Changing a minibinder against a bacterial RidA family protein

The starting design is a helical minibinder of 75 residues, set against a bacterial RidA family protein.

Target: MKKQFTNPEALPSWPDFFTNVVTVTVNNIETIYISGQIGLDQHKNLVGEGTLADQTTQAFKNLSIALTSVGSNLGDVVKLTIFVVNYNSDNLAVIGEAISHYFPNQKPACSLVGVKFLALEQLLIEVEAIAVKQISV

Starting design: QSARERAREVVRILFSLSPEERERFIKDLEAKAKELRSSKSERRFSYALEQVVIAYEVKGSKEALLDNVDRILAN

The two are predicted to dock like this:
Amino acid sequence: MKKQFTNPEALPSWPDFFTNVVTVTVNNIETIYISGQIGLDQHKNLVGEGTLADQTTQAFKNLSIALTSVGSNLGDVVKLTIFVVNYNSDNLAVIGEAISHYFPNQKPACSLVGVKFLALEQLLIEVEAIAVKQISV
Amino acid sequence: QSARERAREVVRILFSLSPEERERFIKDLEAKAKELRSSKSERRFSYALEQVVIAYEVKGSKEALLDNVDRILAN
Repeated sequence: MKKQFTNPEALPSWPDFFTNVVTVTVNNIETIYISGQIGLDQHKNLVGEGTLADQTTQAFKNLSIALTSVGSNLGDVVKLTIFVVNYNSDNLAVIGEAISHYFPNQKPACSLVGVKFLALEQLLIEVEAIAVKQISV
Repeated sequence: QSARERAREVVRILFSLSPEERERFIKDLEAKAKELRSSKSERRFSYALEQVVIAYEVKGSKEALLDNVDRILAN
């Protein structure tokens, strides 16, 4: 069994507290654990106008960056956990549209949870993922 | 032409360009993906372009980008 710990250069990181991507390989099966991705760019700046839509787009872009950096992609995601601050029915539409766009075929297992706040005051969404891929044939 | 075949052609064009031309082309691809995102008929191609841009930005090889396009659009 092999474990690899990766903080992709194109993602914001806090290495004193956690690792962005942890890959566990057994034979030719890789299980990829990805820390919650948020609406910050690689320089830790909030994107666009900081709306839920803007942060959602950036969080899924960051998820794609994390996966691609370890030879994977969104098609390998089997589980999503999505945390949304001040969740309401209008916010459901934003999240649903994102899921339809980023997972146009098979949808991963998913939890969508409303929370009071996230680790930083300006954050409205956090997207955690687990991916699984086979590295041969 | 399928979204997969169109995206593979985009990757081939990308890697036929000089480094300076690639930088401009990547920005054009990103803009095009945003433009196409709202179109139901172009949604798969828009998604593929987004993933090409990301894979290039994390310094993927031509072969890696082609394989990625095949995997994300195969199903």

The binder's third helix lies across a mostly helical patch, with I54 against target K61, S64 and I65, Y47 against target L74, Y102 and P104, and Q51 hydrogen bonding to target S64. From the second helix, E30 pairs with target K61, while the fourth helix reaches the target's N73 loop.

All structures and effects here come from computer prediction, not experiment. Each mutant is made from the best design so far, called the reference, and compared with it.

1. Problem: What does I to V at position 54 do? Solution: The mutant is predicted to bind far better and becomes the reference. Valine, a carbon smaller, keeps touching target S64 and I65 but trades K61 for T68. Binder K34 gains a salt bridge to target D54, and binder R37 and E50 gain hydrogen bonds, while those from binder R44 and N68 go. The smaller side chain may let the helices settle more comfortably.

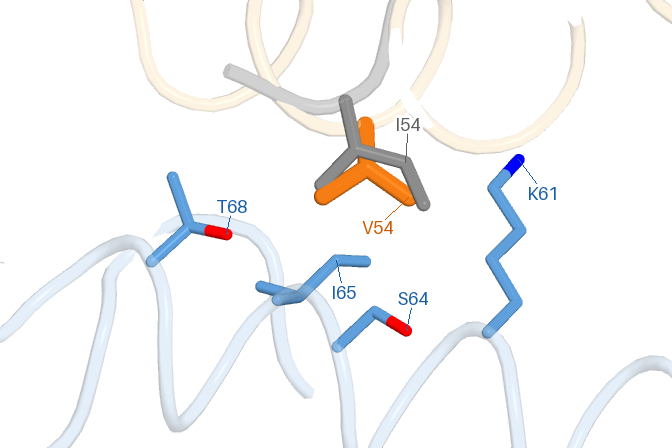
I to V at position 54 near target K61, S64, I65 and T68, with the old side chain gray, the new one orange and target residues blue. Here and below, any dashes link polar atoms that lie close in one sampled model; the text goes by what most predictions agree on, which may be fewer bonds.

2. Problem: How do E to R at position 30 and K to R at position 34 fare together? Solution: Predicted binding is far worse, with no reliable placement on the target. These second-helix residues had formed salt bridges with target K61 and D54, respectively. Reversing the charge opposite K61 is a plausible cause, though neither change is tested alone.

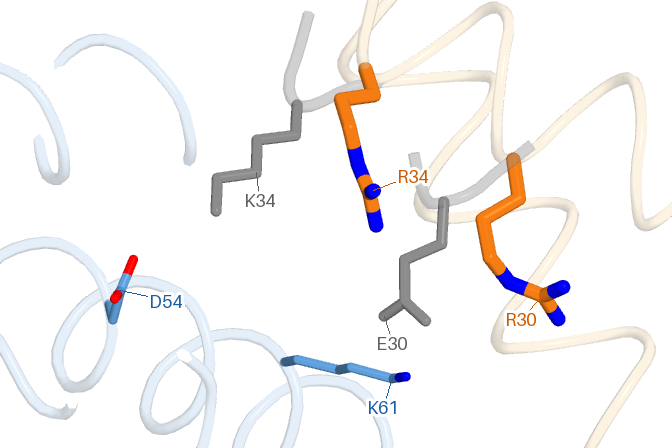
E to R at position 30 and K to R at position 34, with target D54 and K61.

3. Problem: What about Y to E at position 47 with V to I at position 54? Solution: This pair is predicted to bind far worse, and its position is uncertain. A charged group replaces the ring that rested on target L74 and Y102, probably a poor match for those greasy side chains. Restoring isoleucine also undoes the earlier gain, so both may contribute.

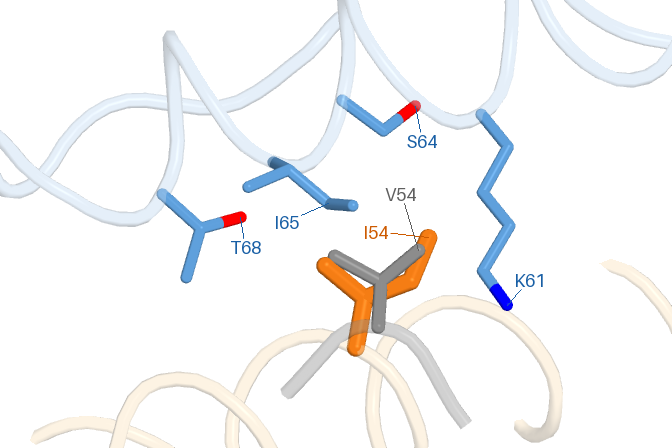
V to I at position 54, with target K61, S64, I65 and T68.

4. Problem: What follows from Q to Y at position 51 and R to I at position 71? Solution: The mutant is expected to bind far worse, and no dependable complex emerges. Binder Q51 had hydrogen bonded to target S64, whereas binder R71 only grazed target N73. This result alone cannot separate the changes.

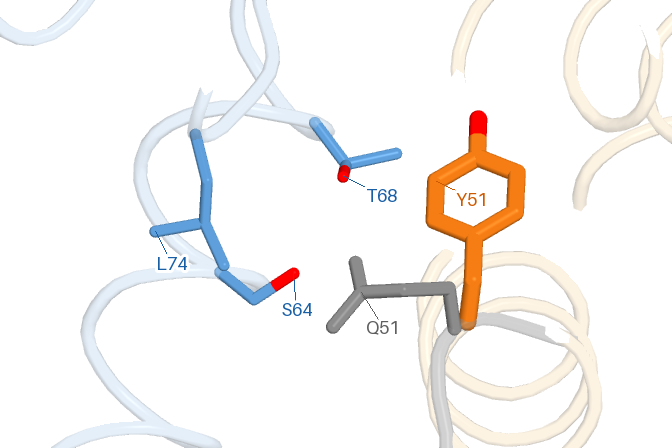
Q to Y at position 51, with target S64, T68 and L74.

5. Problem: And Q to Y at position 51 by itself? Solution: It too is predicted to bind far worse. The ring lies against target N73, and the hydrogen bond to target S64 disappears. Binder K34 loses its salt bridge, and binder Y47 leaves target L74. Tyrosine seems too bulky here, which could also account for the previous mutant.

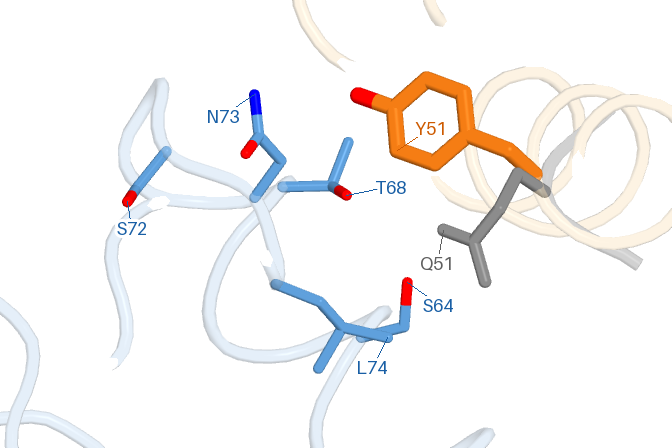
Q to Y at position 51, with target S64, T68, S72, N73 and L74.

6. Problem: What comes of Y to F at position 47 plus N to Q at position 68? Solution: The mutant is predicted to bind better, and both changes enter the reference. Without the hydroxyl, the ring keeps target L74 and Y102 and adds H101. On the fourth helix, where asparagine only brushed target N73, the longer glutamine hydrogen bonds to target T68. Either or both could supply the gain.

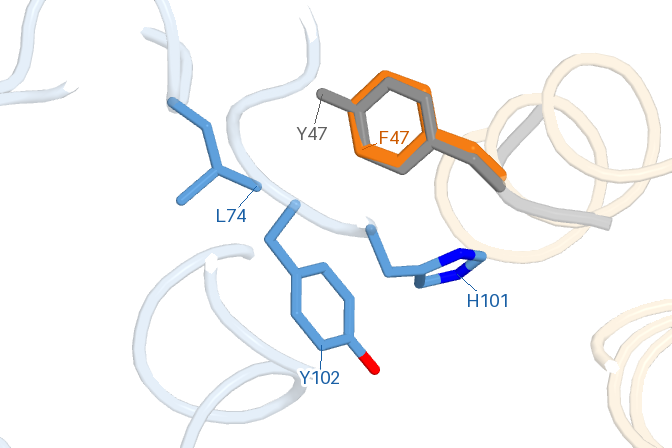
Y to F at position 47, with target L74, H101 and Y102.

7. Problem: Does F to R at position 25 matter? Solution: Predicted binding is about the same, so the reference stays. Neither side chain at this second-helix position makes lasting contact with the target.

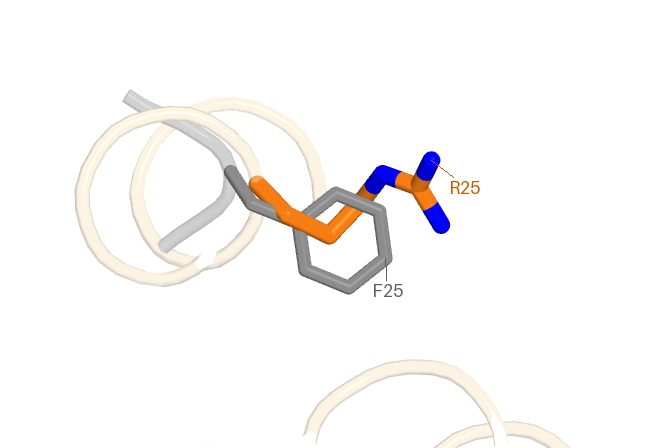
F to R at position 25, with no target residue close enough to show.

8. Problem: What happens with G to A at position 60? Solution: The mutant is predicted to bind worse. Neither residue holds a contact with the target, so the interface offers no explanation. This binder loop may need a backbone shape that glycine adopts more easily.

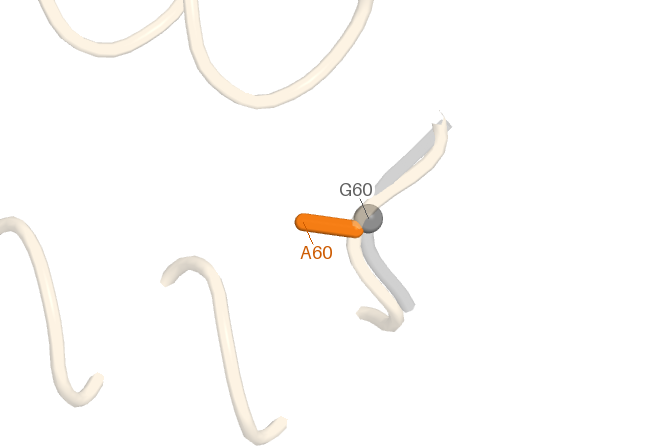
G to A at position 60, with no target residue nearby to draw.

9. Problem: How do F to M at position 15 and R to S at position 71 compare with the reference? Solution: Expected binding is essentially unchanged, and neither is kept. Position 15, on the first helix, stays clear of the target. Serine swaps arginine's light contact with target G71 and N73 for a hydrogen bond to N73, without a net gain for the pair.

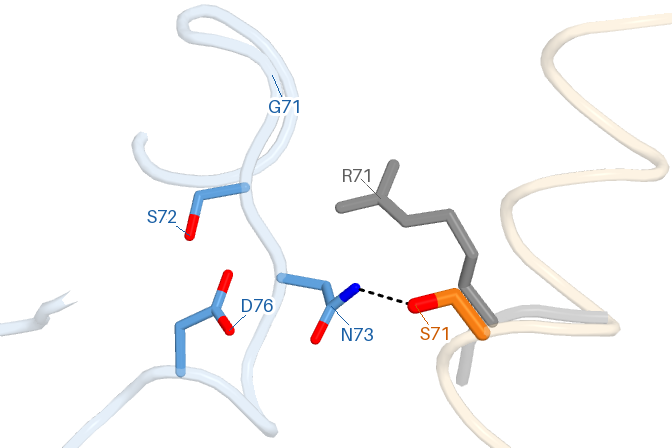
R to S at position 71, with target G71, S72, N73 and D76.

10. Problem: What is the effect of S to D at position 46? Solution: Binding is predicted to be far worse. On the third helix, serine just skims target H101, while aspartate presses against it. More contact need not help: a charged group may be costly to shield from water here.

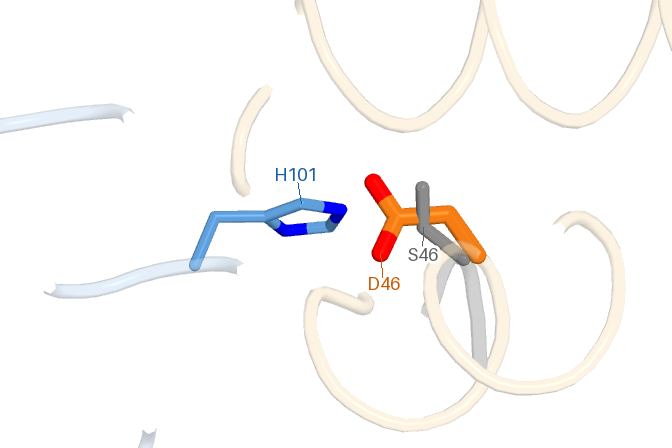
S to D at position 46, with target H101.

11. Problem: What about K to E at position 34 with R to K at position 71? Solution: The pair is predicted to bind worse. Position 34 loses its salt bridge to target D54, and binder R37 loses its hydrogen bond to target T57. Lysine at 71 still grazes target N73. The charge reversal is the likelier cause, though it is not isolated.

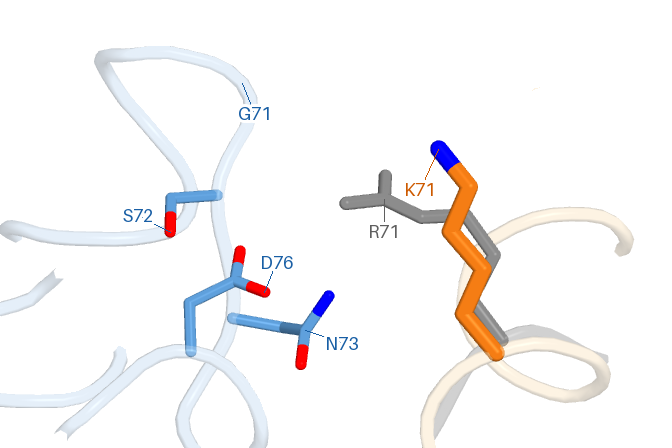
R to K at position 71, with target G71, S72, N73 and D76.

12. Problem: How does A to Q at position 55 fare? Solution: The prediction is far worse binding. Both side chains only brush target T68, but binder V58, a turn along the third helix, loses contact with target I65. The longer glutamine may disturb how that helix sits.

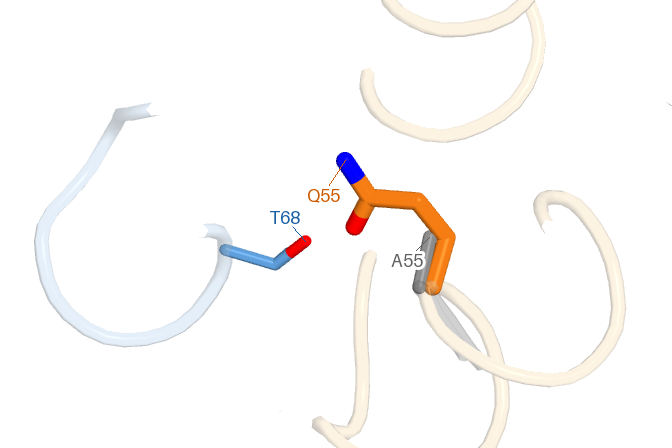
A to Q at position 55, with target T68.

13. Problem: What does S to N at position 39 do? Solution: Predicted binding holds about level, and the change is not kept. Both are small polar residues, and neither engages the target from this binder loop.

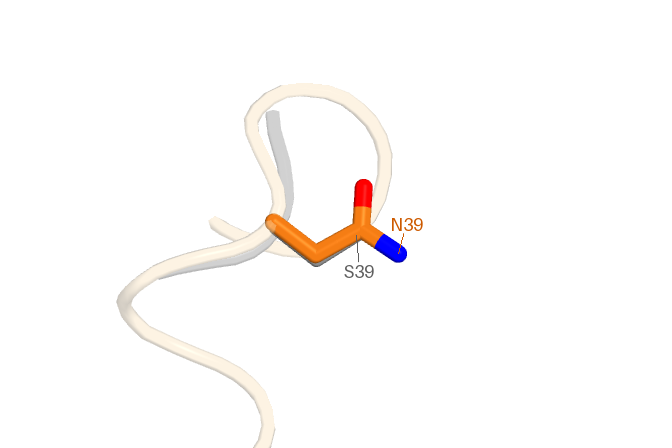
S to N at position 39, with no target residue within drawing range.

14. Problem: What results from R to Y at position 43? Solution: The mutant is predicted to bind far worse. Arginine's slight contact with target H101 vanishes, as does the hydrogen bond from binder E50 to target Y102. Arginine may help organize this end of the third helix despite touching the target so little.

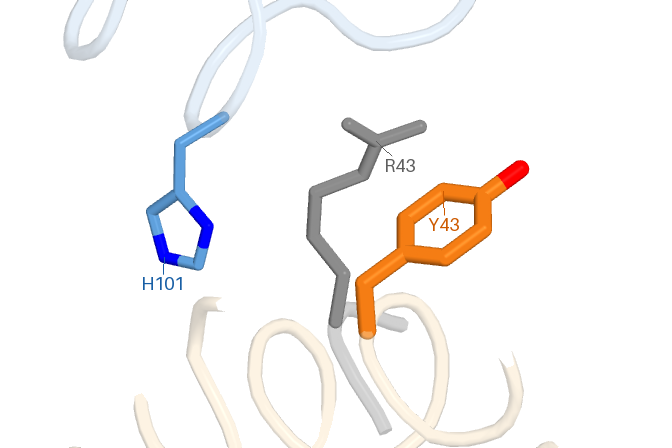
R to Y at position 43, with target H101.

15. Problem: What happens when F to R at position 25 accompanies I to V at position 72? Solution: This mutant is predicted to bind better and becomes the reference, with both changes. Position 25 remains away from the target, and its change was neutral alone, which points to the valine. Like isoleucine, it rests against target N73, so the contacts do not explain the gain.

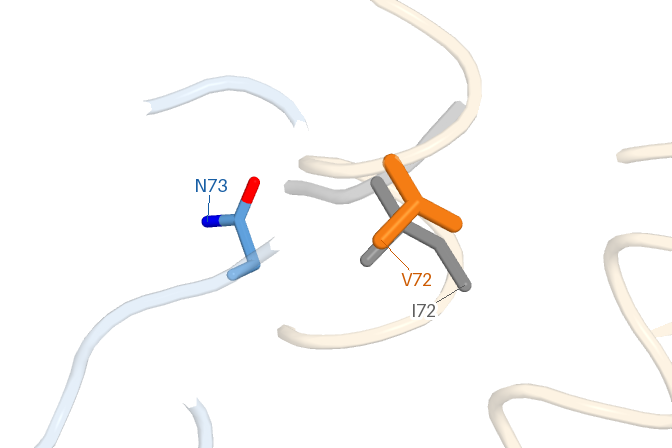
I to V at position 72, with target N73.

16. Problem: How do A to V at position 3 and E to L at position 57 fare? Solution: Together they are predicted to bind worse. Position 3 makes no lasting target contact. Leucine at 57 gives up a salt bridge to target K61 for glancing contacts with target A10, K61 and I65. Binder R44 and V58 gain contacts, but binder F47 leaves target P104 and binder V54 leaves target T68. Losing the charge pair is a plausible, unisolated cause.

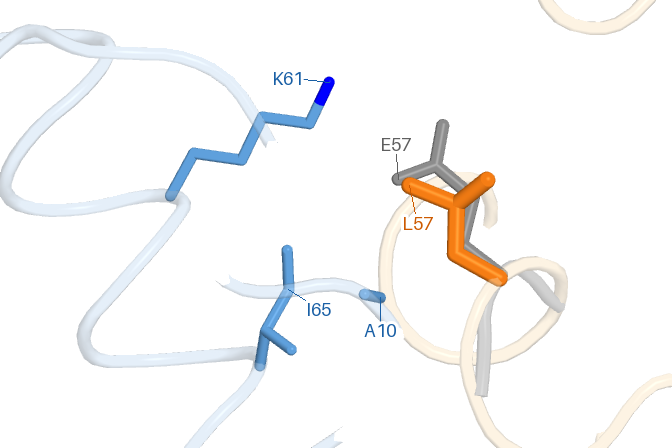
E to L at position 57, with target A10, K61 and I65.

The best design overall is mutant 15, predicted to bind far better than the start, with a confidently modelled interface. It carries R25, F47, V54, Q68 and V72.

Final design: QSARERAREVVRILFSLSPEERERRIKDLEAKAKELRSSKSERRFSFALEQVVVAYEVKGSKEALLDQVDRVLAN

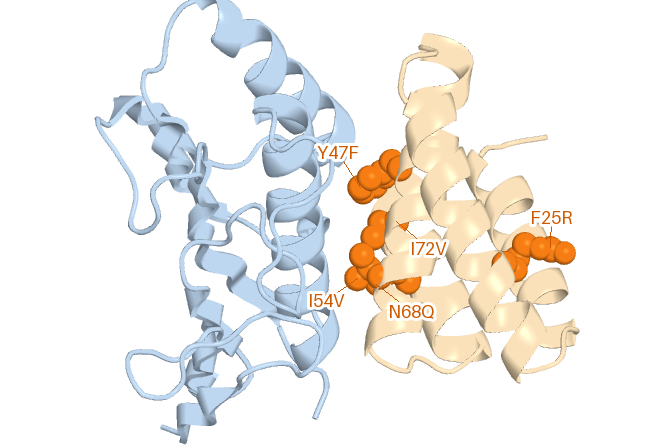
The final complex, with the target pale blue, the binder pale orange and side chains that differ from the start as orange spheres.

For this target, the predictions favor a third helix with compact, greasy contacts: V54, the clearest single gain, and V58 against target I65 and T68. They favor an aromatic ring at binder position 47, beside target L74, H101 and Y102, and glutamine at 51 to hydrogen bond with target S64.

Around that center, the favored design matches charges: binder E30 and E57 with target K61, binder K34 with target D54, and binder R37 with target E97. Binder R37 and E50 both hydrogen bond to target Y102. On the fourth helix, binder Q68 reaches target T68 and V72 meets target N73, though each arrived with another change.

The predictions argue against tyrosine at binder positions 43 and 51, aspartate at 46, glutamine at 55 and alanine at 60. Combinations that reverse or remove the paired charges also fare poorly. Even positions that hardly touch the target deserve care, since several changes there carry large predicted costs.